# Designing a minibinder against a pyridoxamine 5'-phosphate oxidase domain protein

This site asks a binder to cover exposed aromatic rings and a proline-rich loop while also accommodating the lysines and arginines nearby. The target is a pyridoxamine 5'-phosphate oxidase N-terminal domain-containing protein from Actinomycetota, and the binder is an 89-residue miniprotein. All structures and effects on binding described here are computed, not measured.

Target sequence: MIRLTEDEAWAEIAAAHTGILTTLRRDGMPIALPVWFVPQDRTVAMRTPAATKKLARVRNDPRASFLVESGERWVDLRAVHLTGRVEIVSDEPAIRRIEEAIDTKYAAFRPPSAGLPEATQRRYANSVYMRFVPEGRILTWDNSRITPGLRGSRA

Starting binder: GDAAARDRRLLRRLTAAIGELDRLLAGPEHRDEIIARPAPPDPADPDNAPRYAIWQVDPDGNEKLLFIVSSRNLENYVAFMNNLLADEL

Folding the sequences together gives this model.
Amino acid sequence: MIRLTEDEAWAEIAAAHTGILTTLRRDGMPIALPVWFVPQDRTVAMRTPAATKKLARVRNDPRASFLVESGERWVDLRAVHLTGRVEIVSDEPAIRRIEEAIDTKYAAFRPPSAGLPEATQRRYANSVYMRFVPEGRILTWDNSRITPGLRGSRA
Amino acid sequence: GDAAARDRRLLRRLTAAIGELDRLLAGPEHRDEIIARPAPPDPADPDNAPRYAIWQVDPDGNEKLLFIVSSRNLENYVAFMNNLLADEL
Repeated sequence: MIRLTEDEAWAEIAAAHTGILTTLRRDGMPIALPVWFVPQDRTVAMRTPAATKKLARVRNDPRASFLVESGERWVDLRAVHLTGRVEIVSDEPAIRRIEEAIDTKYAAFRPPSAGLPEATQRRYANSVYMRFVPEGRILTWDNSRITPGLRGSRA
Repeated sequence: GDAAARDRRLLRRLTAAIGELDRLLAGPEHRDEIIARPAPPDPADPDNAPRYAIWQVDPDGNEKLLFIVSSRNLENYVAFMNNLLADEL
């Protein structure tokens, strides 16, 4: 079976280091960007500086997609694709949960915030927290479940 | 050797990314430089991995230590800075 269950799809999302968030310009052009994220309660939580174009796009049109993928060859492809909407998180306990989870997930991958230039520190001091909320069907791929004959032909 | 050459390449990328973001955010006339220097090894590290001090230097030559990074974390820190630059798209 090459499809994932919902639980397996969220496990793939949880295991991914980065995801691809696609948002829309006013003219409808999709802009796909890598983001740091944490899954929480079957949503994808993120943060971004307040004055970013990504946030402006989401405020104008909250529709978005989110993709995680892995595999160096097509026979090893695993992917989870979500469609839905991004909402701004304003509840302070929810913000703290997201902040703590992001800091924990990415601690080994970044310098301390105080060790960045002051302009960079100021840019990130007033972060906005966002939550991608899936709507509709989850699209999944796991080519590692293809029968041995097909899988062996190119490996 | 090859490990030192790898570190030099990653340090060039790291300092360039920090500087690029700083210029982008501080303005086109901003002229601080980001440089890397060797740092003493961490006495608690059993593998004695090389470490590097990352400094910010203003046009008057005043220096501020930003952080110290282990050779093991250089790729991760480069990726992090690239992710921050992507936020400006």

In the starting model, the binder's first helix and two of its strands meet the target around Pro117. Its second helix runs past target Phe109, Trp36 and Tyr124, ending near target Lys54 and Arg123. Every change is made to the binder, and each design is built on and compared with the best design so far, initially the starting one.

## Q56K/D87T

Binder Gln56 rests on target Pro117. Binder Asp87 touches target Pro49, forms a salt bridge with Lys54 and hydrogen-bonds to Tyr124. The Q56K/D87T changes seem to do nothing for predicted binding and are not kept.

The new lysine pairs with target Glu118, while the threonine only grazes target Tyr124. One salt bridge may replace the other, or neither may matter much.

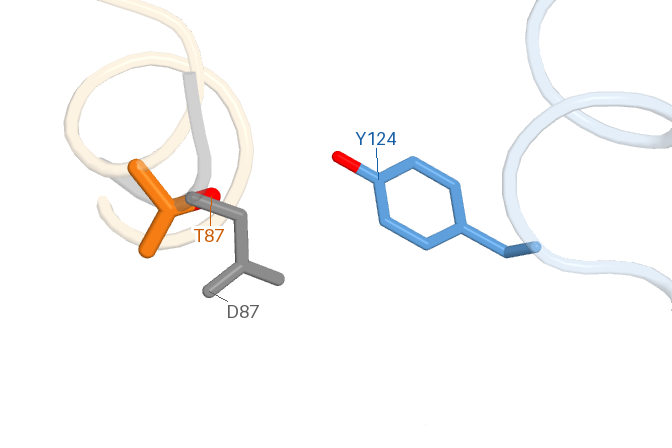
D87T beside target Tyr124, with the old binder laid onto the new pose, the old side chain gray, the new one orange and the target residue blue. Only one of the repeated predictions is pictured each time, with dashes for its possible hydrogen bonds; some don't hold up in repeat predictions, and the text doesn't count them.

## L66Y/E88W

Binder Leu66, on the third strand, lies against target Gly115 and Pro117, and binder Glu88 forms a salt bridge with target Arg123. Under L66Y/E88W, modelled binding is severely impaired, and the pair is dropped.

The tyrosine keeps the leucine's partners and adds target Leu116, and the tryptophan lies on target Arg123. These contacts do not explain the loss, though either ring may be too bulky for its place.

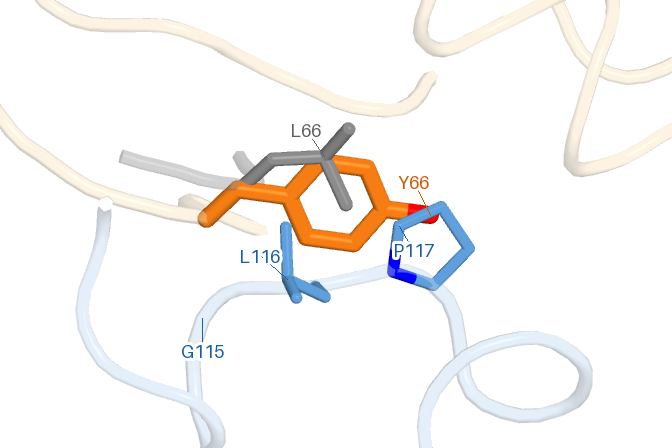
L66Y with target Gly115, Leu116 and Pro117.

## L21T/E88R

Binder Leu21, in the first helix, sits against target Thr120, and E88R reverses the charge facing target Arg123. Predicted affinity shows no real departure from the best design so far, which stays in place.

The threonine scarcely reaches target Thr120, and the arginine finds no lasting partner. Both original contacts may be dispensable, although new ones elsewhere, with target Ala108 and Pro112, could be compensating.

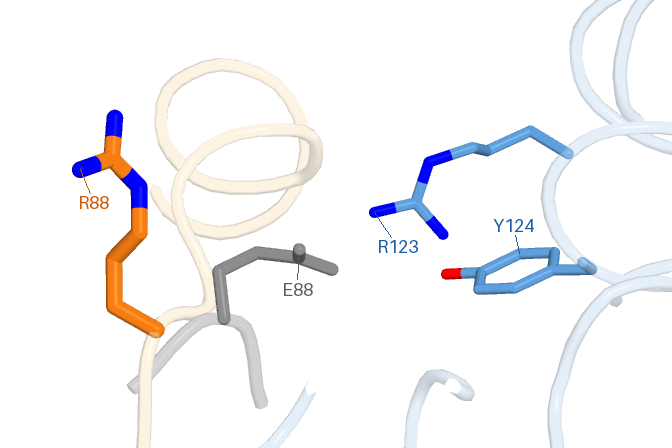
E88R with target Arg123 and Tyr124.

## L25G

Binder Leu25, in the first helix, covers Ala119, Thr120 and Arg123 on a target helix. Given L25G, binding is expected to be essentially unaltered, and the leucine stays.

Glycine makes only glancing contact, while binder Met81 gains contact with target Pro111 and Leu116. Since the whole side chain can go, this leucine probably contributes little that a small rearrangement cannot replace.

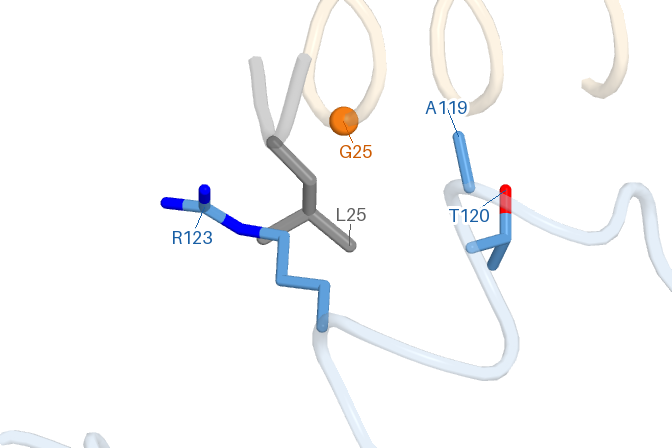
L25G with target Ala119, Thr120 and Arg123.

## F80L/E88L

Binder Phe80, in the second helix, nestles among target Trp36, Arg110 and Pro111, while binder Glu88 pairs with target Arg123. The F80L/E88L changes seem to hurt predicted binding badly and are discarded.

Binder Leu80 has no stable contact with the target. Binder Leu88 touches target Arg123 and makes a backbone hydrogen bond with Lys53. The likeliest cause is that leucine cannot fill the space of the phenyl ring, though E88L may share the blame.

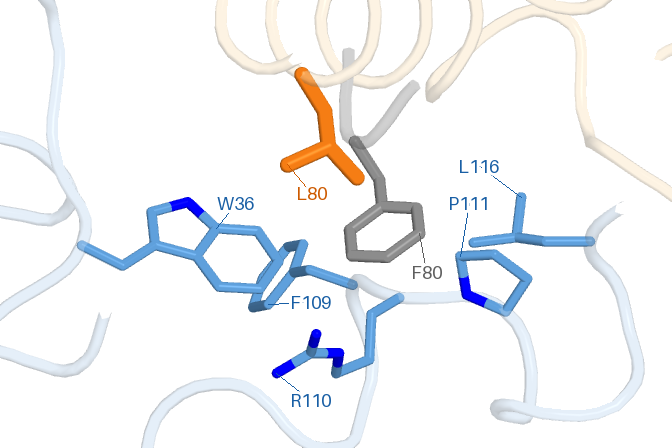
F80L with target Trp36, Phe109, Arg110 and Pro111.

## Y77D/D87I

Binder Tyr77, in the second helix, lies across target Phe109, Arg110 and Pro111 and hydrogen-bonds to the Arg110 backbone. Binder Asp87 meets target Pro49, Lys54 and Tyr124. Computed binding under Y77D/D87I is impaired, so neither change is kept.

The new aspartate only brushes target Pro111, and binder Asn76 loses target Phe109. The isoleucine rests on target Pro49 and Thr52 without the former polar bonds. Trading a broad ring for a small charged group plausibly costs packing, but the two effects are not separated.

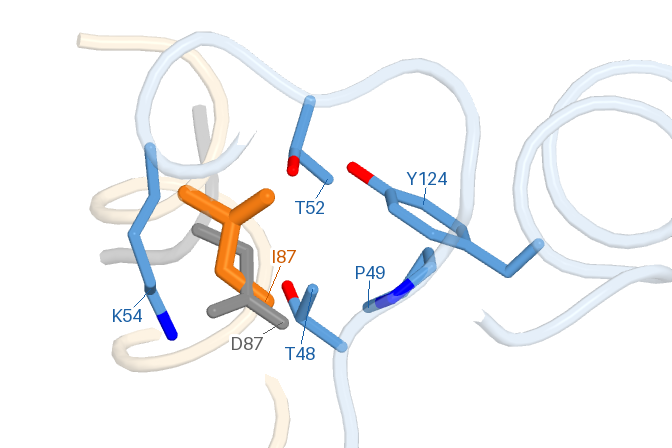
D87I with target Pro49, Thr52, Lys54 and Tyr124.

## N76L

Binder Asn76, in the second helix, touches target Phe109. Predicted affinity with N76L is about level with the best design so far, and the change is set aside.

Leucine meets the same ring and adds no partners, which suggests that greater hydrophobicity alone earns little here.

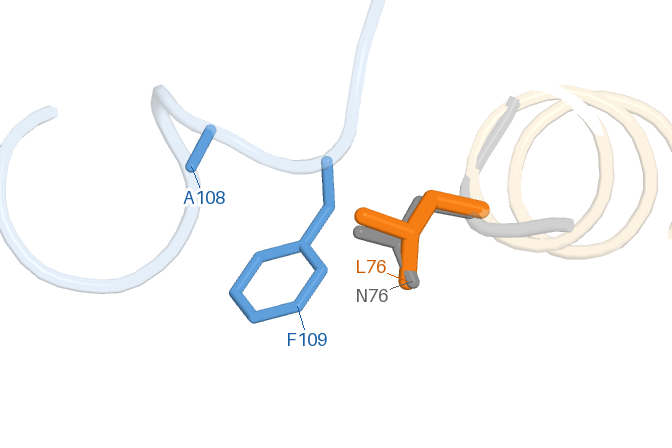
N76L with target Ala108 and Phe109.

## I18D/Y77K

Binder Ile18, in the first helix, leans on target Pro117, and binder Tyr77 spans target Phe109 to Pro111. Given I18D/Y77K, binding is expected to be greatly diminished, and the pair is dropped.

The binder can no longer be placed reliably, so no new contacts can be assigned. Putting charges into two largely nonpolar contacts may be costly, because charged groups must shed water to be buried.

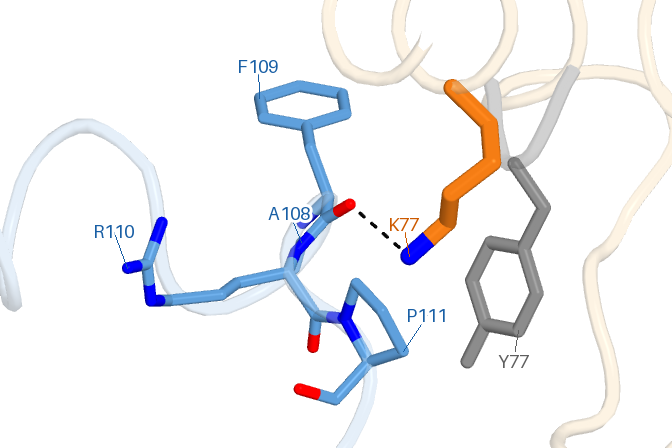
Y77K with target Ala108, Phe109, Arg110 and Pro111.

## L25H/L89Y

Binder Leu25 covers target Ala119, Thr120 and Arg123. The binder's terminal Leu89 touches target Leu33 and has a backbone hydrogen bond with Arg57. In the prediction, L25H/L89Y seems to make little difference and is not carried forward.

Both new residues keep those contacts. The histidine adds a hydrogen bond to target Thr120, and the tyrosine's backbone bonds to that of target Lys54. Such bonds may merely replace ones made with water.

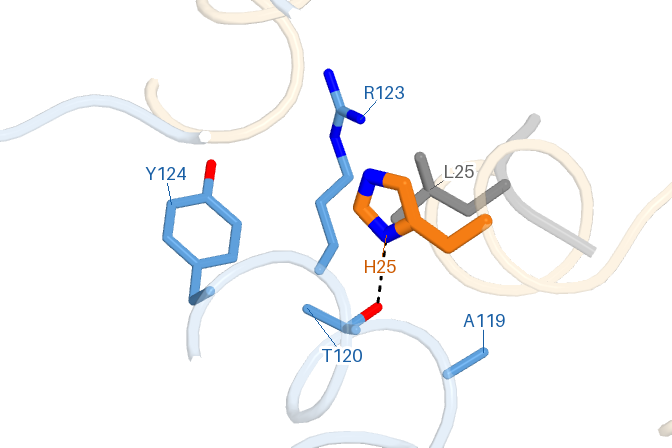
L25H with target Ala119, Thr120, Arg123 and Tyr124.

## I18N

Binder Ile18 offers a branched hydrocarbon to target Pro117. Modelled binding under I18N is preserved, and the best design so far stands.

Asparagine still touches the proline, though binder Phe67 loses target Gly115. The position apparently accepts a neutral polar residue, which leaves open whether it accepts a charge.

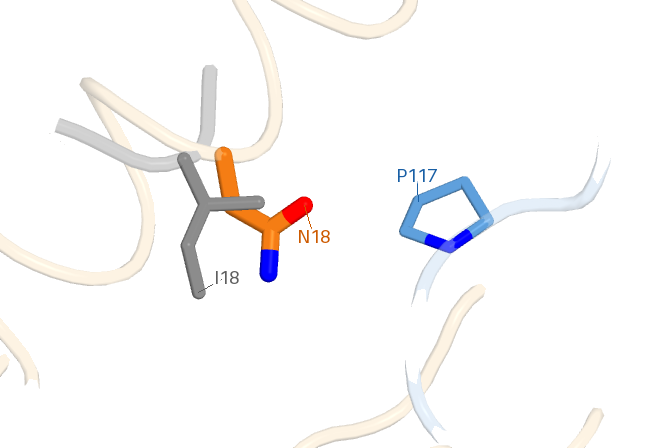
I18N with target Pro117.

## F80M/D87Y

Binder Phe80 contacts target Trp36, Arg110 and Pro111, and binder Asp87 contacts target Pro49, Lys54 and Tyr124. With F80M/D87Y, predicted affinity declines from the best design so far, and the pair is rejected.

Methionine reaches the same partners as the ring, while tyrosine loses the salt bridge and only skims target Pro34 and Lys54. A flexible chain may pack less well than a flat ring, or the tyrosine may fit poorly.

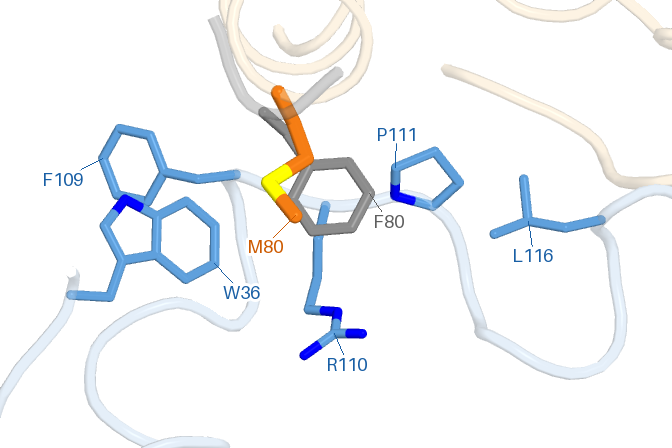
F80M with target Trp36, Phe109, Arg110 and Pro111.

## N76W

N76W puts a large ring where binder Asn76 meets target Phe109. Binding is expected to be about the same, so the asparagine is retained.

Tryptophan also lies against target Phe109, and contacts gained elsewhere with target Pro112, Leu116 and Arg123 bring no clear benefit. Taken with N76L, this suggests a position fairly indifferent to size and polarity.

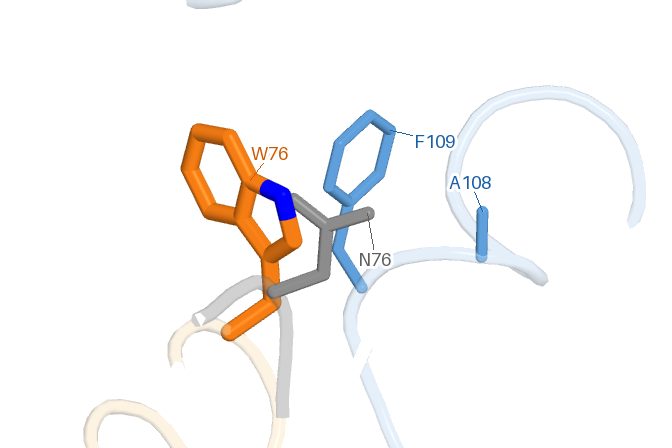
N76W with target Ala108 and Phe109.

## Y77F/D87A

Binder Tyr77 covers target Phe109 to Pro111 and bonds to the Arg110 backbone, while binder Asp87 makes polar links to target Lys54 and Tyr124. The Y77F/D87A changes seem to leave predicted binding where it is and are not adopted.

Phenylalanine loses the hydrogen bond but keeps the packing and adds target Ala108. Alanine makes no persistent contact. Set beside the aspartate and lysine variants, this suggests that the ring at binder position 77 matters more than its hydroxyl.

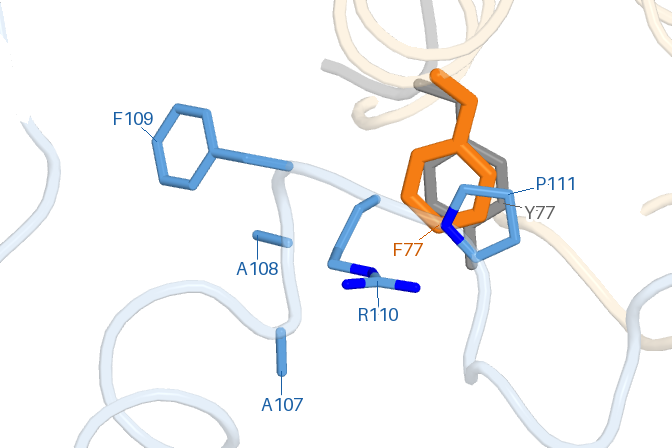
Y77F with target Ala108, Phe109, Arg110 and Pro111.

## E88D

E88D shortens the binder side chain that pairs with target Arg123. Computed affinity stays close to that of the best design so far, and the glutamate remains.

Aspartate holds no consistent contact, so the salt bridge appears optional. As in the design containing E88R, new contacts with target Ala108 and Pro112 may offset its loss.

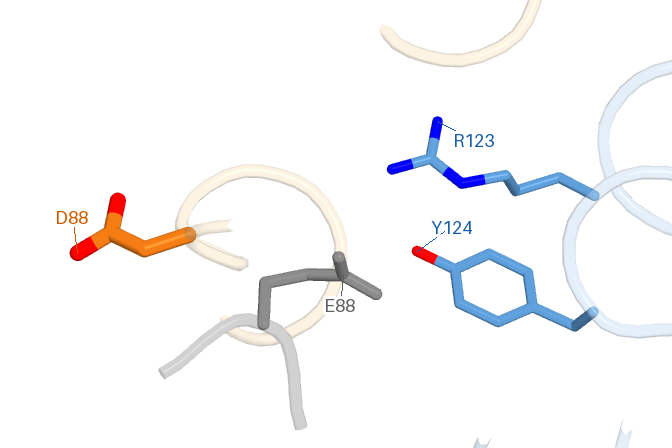
E88D with target Arg123 and Tyr124.

## N83M

Binder Asn83, a helical turn beyond Phe80, touches target Trp36. Given N83M, binding is expected to improve, and this becomes the best design so far.

Methionine keeps target Trp36 and extends to Pro34 and Val35 on the adjoining strand. Its longer, nonpolar side chain probably covers this hydrophobic patch better than a short amide can.

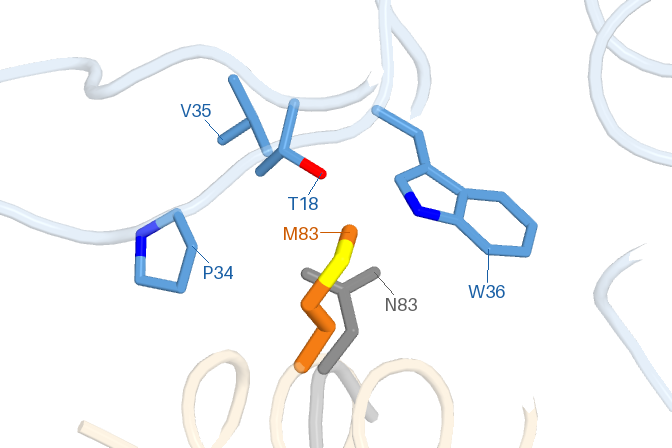
N83M with target Thr18, Pro34, Val35 and Trp36.

## N73K/F80Y

In the binder carrying N83M, Asn73 of the second helix hardly reaches target Ala108, and binder Phe80 sits among target Trp36, Arg110 and Pro111. Predicted binding under N73K/F80Y is improved, and both changes are kept.

The tyrosine retains the ring's partners and adds target Phe109, while binder Asn76 gains a hydrogen bond to the backbone of target Ala108. The lysine remains marginal to the interface. Broader aromatic packing is a plausible reason for the gain, but neither change is tested alone.

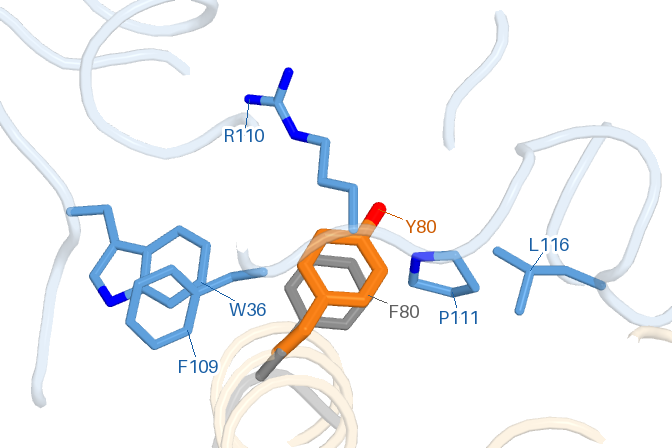
F80Y with target Trp36, Phe109, Arg110 and Pro111.

## What this target wants from a binder

The best design overall carries N73K/F80Y/N83M. It is predicted to bind far better than the start, and its interface is modelled with confidence.

Final binder: GDAAARDRRLLRRLTAAIGELDRLLAGPEHRDEIIARPAPPDPADPDNAPRYAIWQVDPDGNEKLLFIVSSRKLENYVAYMNMLLADEL

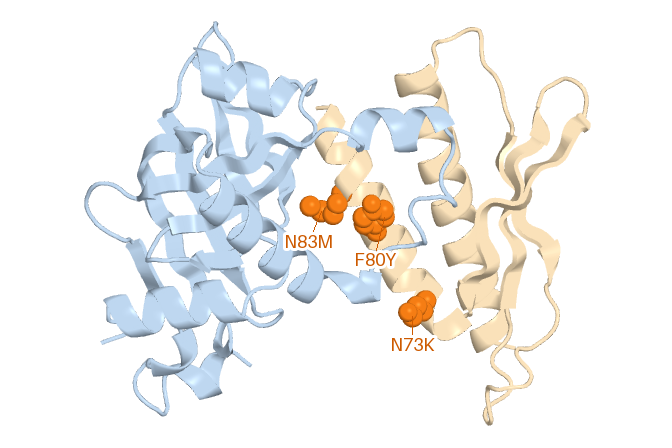
The whole final complex, with the target pale blue, the binder pale orange and the side chains changed by N73K/F80Y/N83M as orange spheres.

The predictions favor an interface carried by the binder's second helix. They point to tyrosine or phenylalanine at position 77, over target Phe109 to Pro111, and another aromatic ring at position 80, beside target Trp36, where the best design has tyrosine. At binder position 83 they favor a long nonpolar side chain reaching target Pro34 and Val35. Methionine there is the only change predicted to help in isolation.

Binder positions 18, 21, 25, 56, 76 and 89 each accept substitution without a predicted gain, and the salt bridges from positions 87 and 88 look individually replaceable. The predictions disfavor designs that put a charge at 77 or remove the ring at 80. Those losses all come from paired changes, so their partners also warrant caution, as does L66Y/E88W: it is safest to avoid aspartate at 18, tyrosine at 66 and bulky hydrophobic residues at 87 or 88.